# Reading a minibinder's interface with low molecular weight phosphotyrosine protein phosphatase

The target was a vertebrate low molecular weight phosphotyrosine protein phosphatase, an enzyme that removes phosphate from phosphorylated tyrosines.

Target sequence: MAEVGSKSVLFVCLGNICRSPIAEAVFRKLVTDENVSDNWRIDSAATSTYEVGNPPDYRGQNCMKKHGIHMQHIARQITREDFATFDYILCMDESNLRDLNRKSNQVKNCKAKIELLGSYDPQKQLIIEDPYYGNDSDFEVVYQQCLRCCKAFLEKTH

The site consisted mostly of loops, carrying the target's Leu14, Tyr50, Glu51, Asp130, Tyr132, Tyr133 and Asp138, with a helix bearing Glu94, Ser95 and Arg98 alongside. A 92-residue minibinder faced it through helices 1 and 4.

Starting binder: DDDDRQEAIRMIKRALHLLRKQPQTRLIKELIEVLEELLEALESGGGDEAFDAAFDRFERMRVRMENSPSRLARNIYKDLREALRRYRRAIQ

A model of the two together, with the target as the first chain:
């Protein structure tokens, strides 16, 4: 099987319940709609252990339901194997990026390109802010940012 | 019982993460300090007196926090106050 046609992306945020599950669900829908889902391994994870074992925040679940996007995930922390097996690790804010770079320096065979997801945003809104202490409109902003960024990311890597 | 405690712990950890990224005004520093005391009391499991003292200090911040120009700080205080009051009622 040719490795050129197979790609992988891991979306990462602090807790893996508010932002990265939305990015994962949005990207999975985009690749499915484009009939390229067989080319992609897609997952999400947290930098912290704070929410390990929990499903996505209910406000994010409602946001995805409103937009007709299936989202199903259980929060997990990023592993050493993730750095070795994913092509891209795309995170939400500068704190995520700093934590990921620190963790990646402790791994001998880091394959992954570690980047801010927002660096793909054509509207240049680099940071996808944590909506945990926000309201439903903050989750809608996260969704719209993830949509723009994932579309651009898919175009650039297709 | 323990669910309320664990929820408060998760909320405080997230709050501290976010607040440490903000400009460190006197009010933000004070909120961080109080939340650190609450977290220690909640994680130790042994300090009803320590929790009560930290909670009283937290409650005394209410008017100042409601008037903070920081939307993040106002939202943090509001949501944590609800969770901590729920926990306190559960352990009485």
């Amino acid at each position: 099987m040719a490795e050129v046609g197979s790609k992988s992306v891991l979306f990462v945020c602090l807790g893996n319940i508010c932002r990265s599950p939305i990015a994962e669900a949005v990207f999975r829908k985009l690749v499915t709609d484009e009939n390229v889902s067989d080319n992609w391994r897609i997952d999400s994870a947290a930098t912290s252990t704070y929410e390990v074992g929990n499903p996505p925040d209910y406000r994010g679940q409602n946001c995805m339901k409103k937009h007709g996007i299936h989202m199903q995930h259980i929060a997990r922390q990023i592993t050493r194997e993730d750095f070795a097996t994913f092509d891209y690790i795309l995170c939400m804010d500068e704190s995520n990026l700093r934590d990921l770079n620190r963790k990646s320096n402790q791994v001998k065979n880091c394959k992954a390109k570690i980047e801010l997801l927002g660096s793909y945003d054509p509207q240049k809104q680099l940071i996808i802010e944590d909506p945990y202490y926000g309201n439903d409109s903050d989750f809608e902003v996260v969704y719209q940012q993830c949509l723009r960024c994932c579309k651009a990311f898919l175009e650039k890597t297709h | 019982d323990d669910d309320d405690r664990q929820e408060a712990i998760r909320m405080i950890k997230r709050a501290l993460h976010l607040l440490r990224k903000q400009p460190q005004t006197r009010l933000i520093k004070e909120l961080i300090e109080v939340l650190e005391e609450l977290l220690e009391a909640l994680e130790s499991g042994g300090g009803d007196e320590a929790f009560d003292a930290a909670f009283d200090r937290f409650e005394r911040m209410r008017v100042r926090m409601e008037n903070s120009p920081s939307r993040l700080a106002r939202n943090i205080y509001k949501d944590l106050r609800e969770a901590l009051r729920r926990y306190r009622r559960a352990i009485q």

All structures and binding outcomes here were computed, and none was measured. Each candidate was made from the baseline, the best design up to that point, and compared with it.

## The middle of helix 1

Due to K13L, the predicted interaction was greatly undermined. The binder's Lys13 had rested against the target's Tyr50. With leucine, the binder adopted a different pose, in which residue 13 made a backbone hydrogen bond to the target's Tyr133. The contacts did not reveal why it moved.

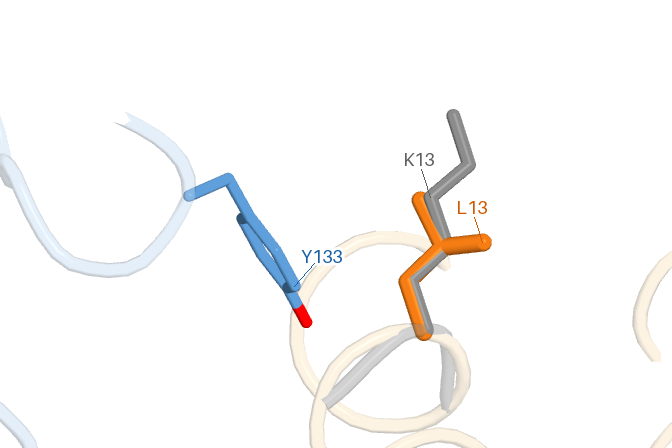
K13L beside target Tyr133, with the old binder laid onto the new pose; close-ups show old side chains in gray, new ones in orange and target residues in blue. In every panel, a dashed line is a polar contact in that particular model; the text counts only contacts that most of the models share.

R14H weakened predicted binding to the target. The binder's Arg14 had lain against the target's Leu14, Tyr132 and Tyr133 while forming a salt bridge with Asp130. Histidine kept those neighbors but offered Asp130 a hydrogen bond, perhaps a poorer match for a carboxylate in this arrangement.

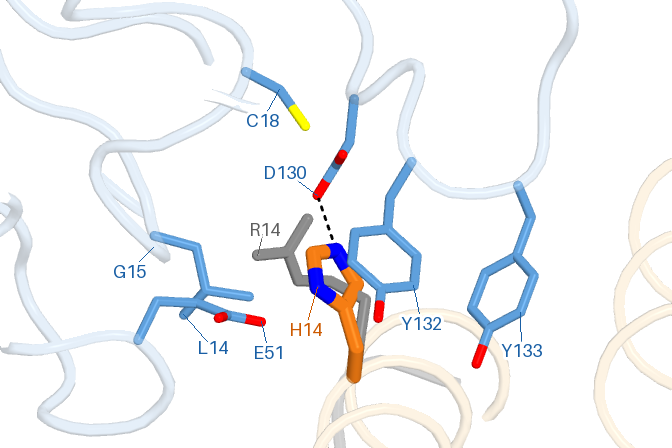
R14H among target Leu14, Glu51, Asp130, Tyr132 and Tyr133.

Carrying R14M, the binder was severely impaired in predicted binding and could not be placed reliably. Methionine resembles arginine's greasy stem but lacks the charged tip that met the target's Asp130, suggesting that the position needed a polar group.

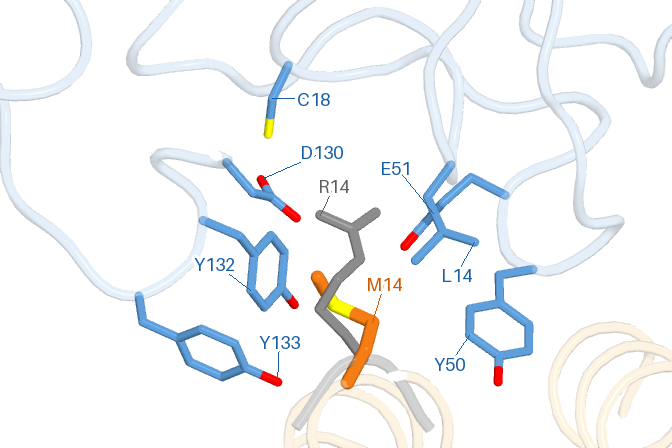
R14M near target Leu14, Asp130, Tyr132 and Tyr133.

## Helix 4 and the target's Tyr133

The D79E candidate looked like a long step backward in the predictions. The binder's Asp79 had touched the target's Tyr133, whereas glutamate left the pose uncertain. A longer acidic side chain may have been hard to fit beside the ring.

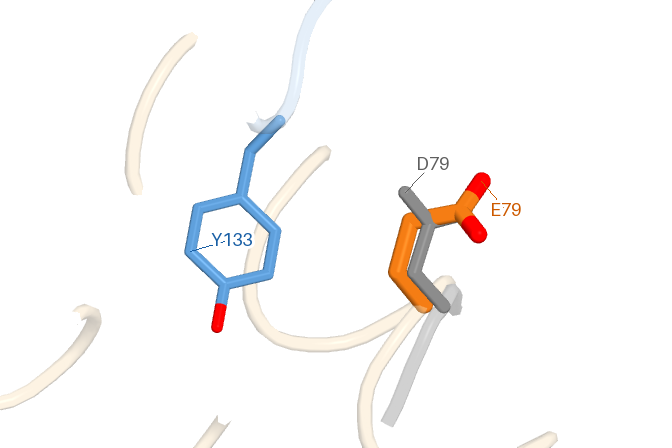
D79E beside target Tyr133.

With L72M and L80I together, the modelled interaction was badly undermined. Both binder leucines had only grazed the target's Tyr133, yet no dependable pose remained. Such slight contacts did not explain the loss, and neither replacement could be blamed individually.

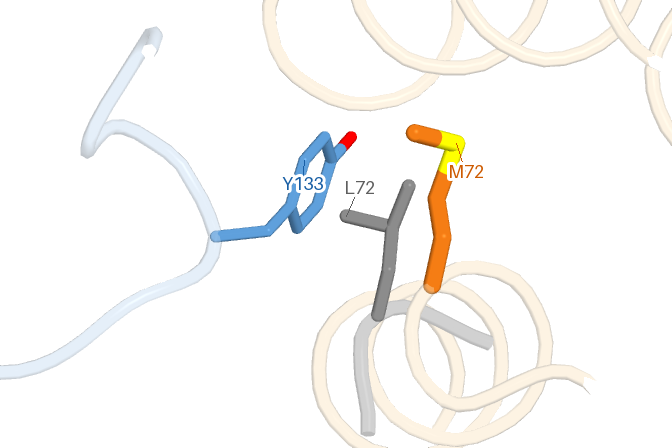
L72M beside target Tyr133.

## Binder position 21 and the flanks of the site

K21W strengthened predicted binding. The binder's Lys21 had formed a salt bridge with the target's Asp93, while tryptophan lay against Glu94, Ser95 and Arg98. A broad ring can cover the carbon-rich parts of polar side chains, which plausibly repaid the lost charge pair. This candidate became the baseline.

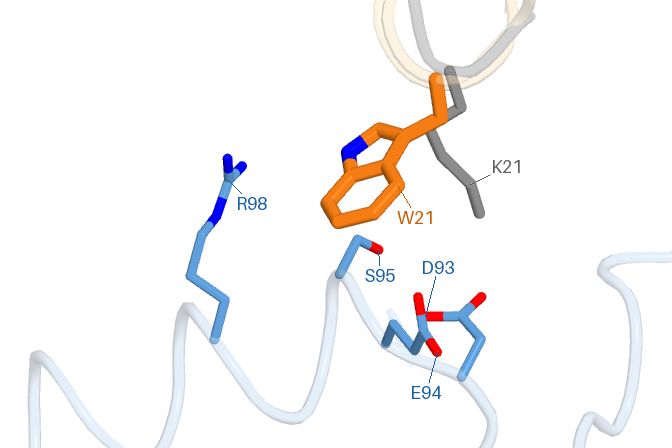
K21W near target Asp93, Glu94, Ser95 and Arg98.

Carrying R10Y and W21H, the binder was heavily impaired in expected binding, and its pose changed. Its Arg10 had paired with the target's Glu51, but Tyr10 sat against Leu14 and Asp130, hydrogen bonding to the latter. The binder's His21 found no lasting partner. Contacts at both ends of this stretch of helix had been given up, so the cause could not be narrowed to one.

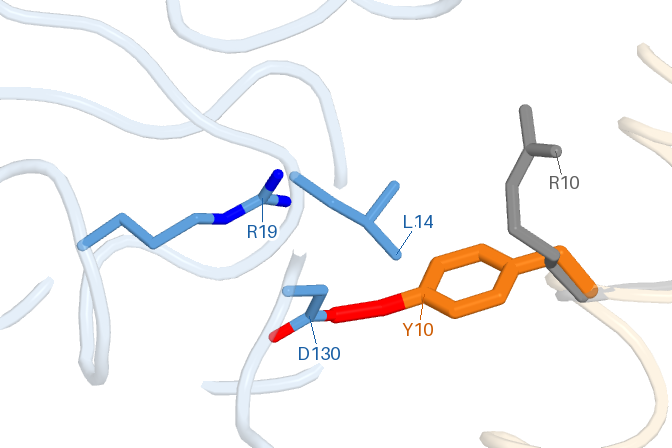
R10Y near target Leu14, Arg19 and Asp130, with the old binder laid onto the new pose.

The candidate combining W21E and R71K looked like a wash in the predictions. The binder's Glu21 exchanged tryptophan's packing for a salt bridge with the target's Arg98. Its Lys71 made no consistent contact, although Arg71 had paired with the target's Asp138. Either both changes mattered little or they offset each other, and the baseline stayed.

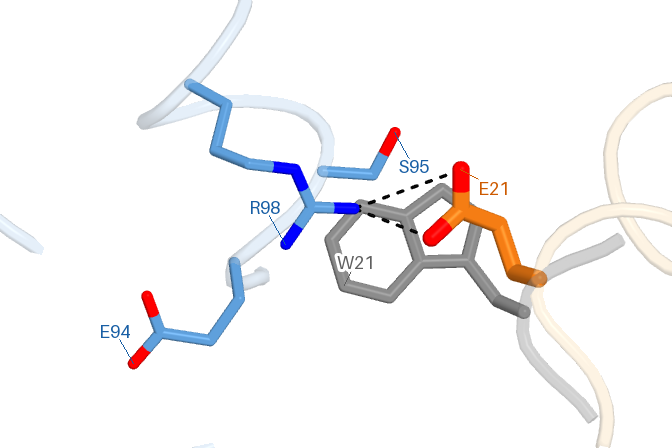
W21E near target Glu94, Ser95 and Arg98.

## Helix 1 between the target's loops and helix

Due to K13L and R14H together, the predicted interaction was reinforced. The binder's Leu13 packed against the target's Tyr50, as lysine had. Its His14 left arginine's place by the target's Asp130, lying against Tyr50 and Tyr132 and hydrogen bonding to Glu51. The binder's Met11 also gained packing against the target's Tyr133.

Each replacement had fared poorly alone in the starting design. They may have cooperated around the target's Tyr50, but the binder's Trp21 was now present too and may have helped hold the pose. Both were carried into the new baseline.

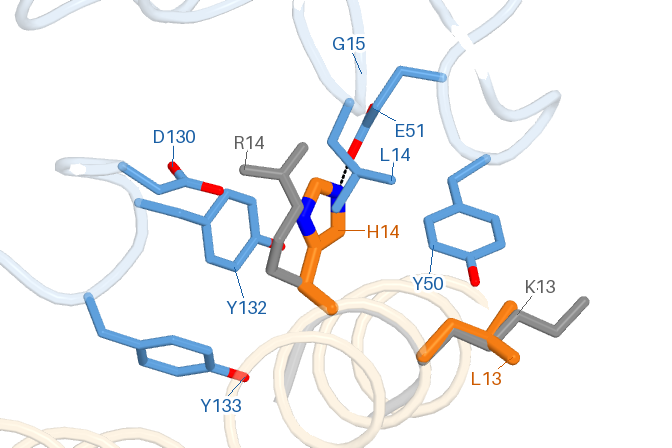
K13L and R14H near target Tyr50, Glu51, Asp130, Tyr132 and Tyr133.

W21E, now alone, left predicted binding about unchanged. A salt bridge to the target's Arg98 again replaced the ring's packing. Meanwhile the binder's His14 traded the target's Tyr50 and Glu51 for Leu14, Tyr133 and a hydrogen bond to Asp130, and binder Met11 lost its packing on target Tyr133. Charge pairing seemed able to stand in for surface coverage at position 21, though the baseline kept tryptophan.

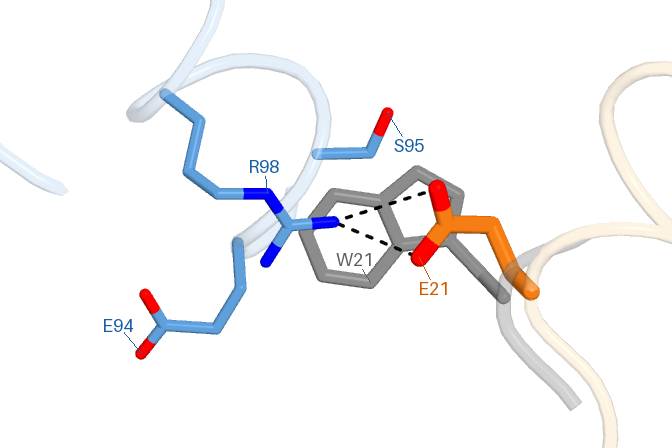
W21E facing target Glu94, Ser95 and Arg98.

## Around the target's Tyr133 and the edges of the site

Carrying L72F and N75W, the binder was greatly impaired in modelled binding, with no trustworthy pose. Its Leu72 had just brushed the target's Tyr133, while its Asn75 had touched that residue and hydrogen bonded to its backbone. Crowding by the larger rings or loss of that bond could have been responsible.

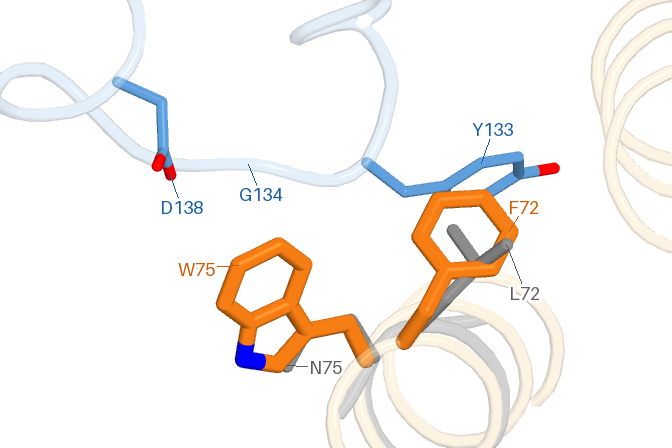
L72F and N75W near target Tyr133, Gly134 and Asp138, laid onto the earlier design's pose.

The candidate with R10N and L80V looked like a major setback in the predictions. The binder's Asn10, short and neutral, only skimmed the target's Tyr50, Glu51 and Tyr132, losing arginine's salt bridge to Glu51. The binder's Val80 packed against the target's Tyr133, which leucine had hardly reached, but binder Met11 stopped doing so. The missing salt bridge was a reasonable suspect, though the pairing prevented a verdict.

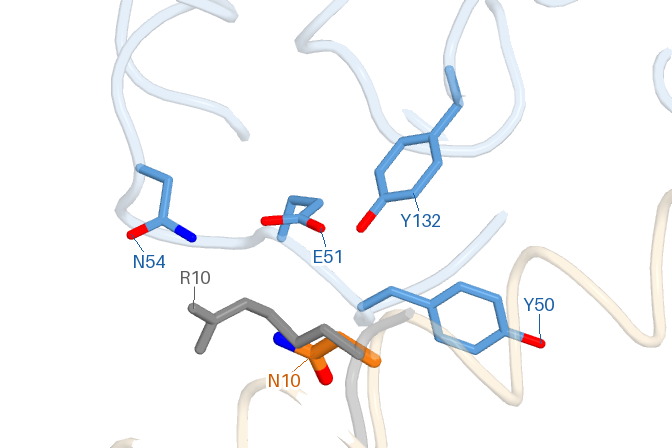
R10N near target Tyr50, Glu51, Asn54 and Tyr132.

Due to D79A, the computed interaction was reinforced. The binder's Ala79 touched the target's Tyr133 as aspartate had, and the gain came even though binder Met11 lost its packing on that residue. A methyl group probably suited the ring better than a carboxylate, which is costly to shield from water. That reading also fitted glutamate's poor showing. Ala79 joined the baseline.

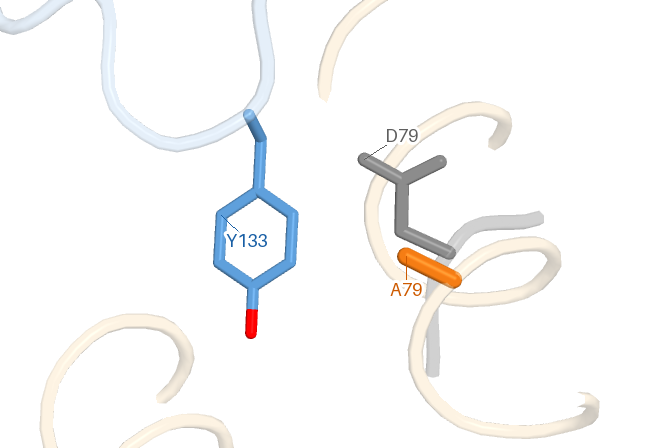
D79A beside target Tyr133.

R71Y weakened predicted binding. The binder's Arg71 had formed a salt bridge with the target's Asp138, whereas tyrosine made only glancing contact with Asn135 and Asp138. New packing of binder Met11 on target Tyr132 did not compensate. Lysine had lost the same bridge without an evident penalty, albeit alongside W21E, so the loss of positive charge or the ring's shape may have mattered more.

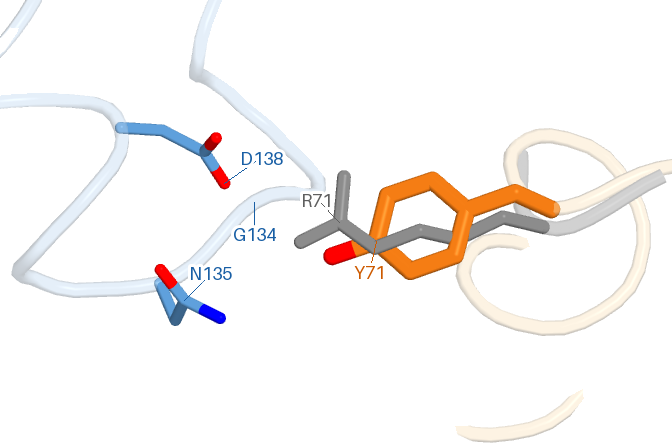
R71Y near target Gly134, Asn135 and Asp138.

## Helix 1 at the mouth of the loops

Carrying R10I and A15Q, the binder was sharply impaired in predicted binding and had no well-defined placement. Isoleucine could not reproduce binder Arg10's salt bridge to the target's Glu51, and glutamine added bulk where binder Ala15 had sat against the target's Tyr133. Either could have done the damage.

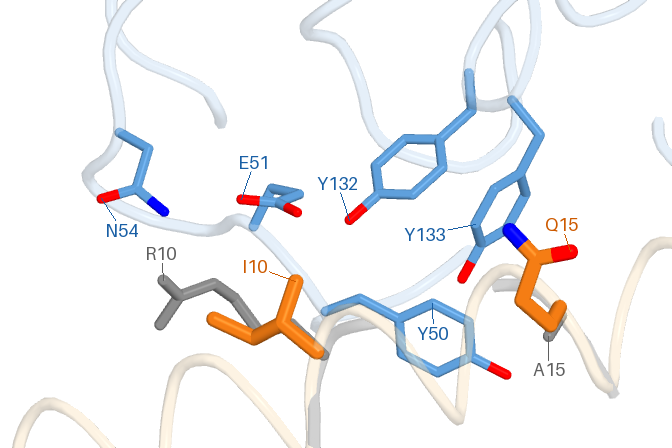
R10I and A15Q near target Tyr50, Glu51, Tyr132 and Tyr133, laid onto the earlier design's pose.

The H14L candidate looked like a large step backward in the predictions. Leucine at binder position 14 packed against the target's Tyr132 and Tyr133, but gave up histidine's contact with Tyr50 and its hydrogen bond to Glu51. As with methionine, a nonpolar side chain seemed ill suited to a spot flanked by acids.

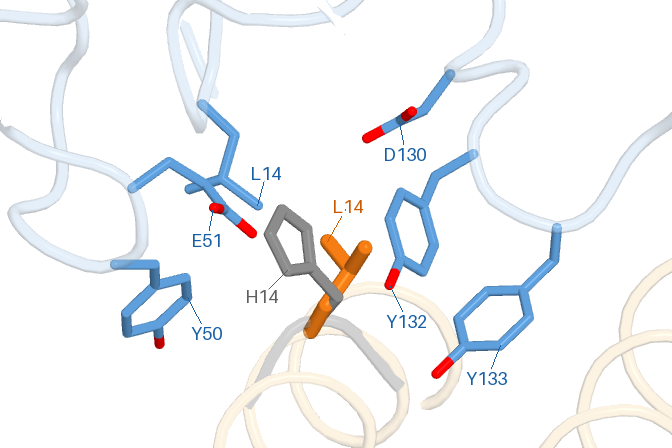
H14L among target Leu14, Tyr50, Glu51, Asp130, Tyr132 and Tyr133.

## What the target asked of a binder

The best design carried K13L, R14H, K21W and D79A. It had a confidently modelled interface and was predicted to bind far better than the starting design.

Final binder: DDDDRQEAIRMILHALHLLRWQPQTRLIKELIEVLEELLEALESGGGDEAFDAAFDRFERMRVRMENSPSRLARNIYKALREALRRYRRAIQ

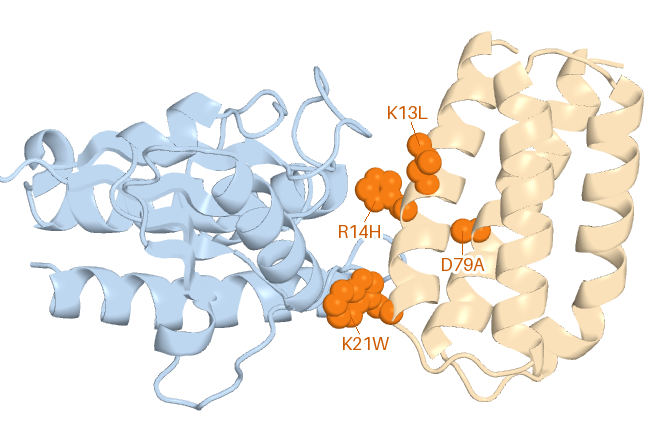
The whole final complex, with the target in pale blue, the binder in pale orange and side chains that differ from the start as orange spheres.

The predictions favored a close enclosure of the target's Tyr133 by binder Ala15, Leu18, Ile76 and Ala79, with binder Met11 and Asn75 hydrogen bonding to its backbone. Position 79 did best small and uncharged. Candidates with larger residues at 15 or 75, or changes at 72 or 80, all fared badly, though always with two replacements at once.

On helix 1, the predictions favored a hydrogen-bonding side chain at position 14, within reach of the target's Glu51 or Asp130, and disfavored methionine and leucine there. His14 and Leu13, beside the target's Tyr50, helped only when tried together in a binder carrying Trp21. Position 21 accepted either tryptophan against the target's helix or glutamate paired with its Arg98.

At the edges, the predictions favored keeping binder Arg10 opposite the target's Glu51, although it was never replaced alone, and a positive residue rather than tyrosine at binder position 71, near the target's Asp138.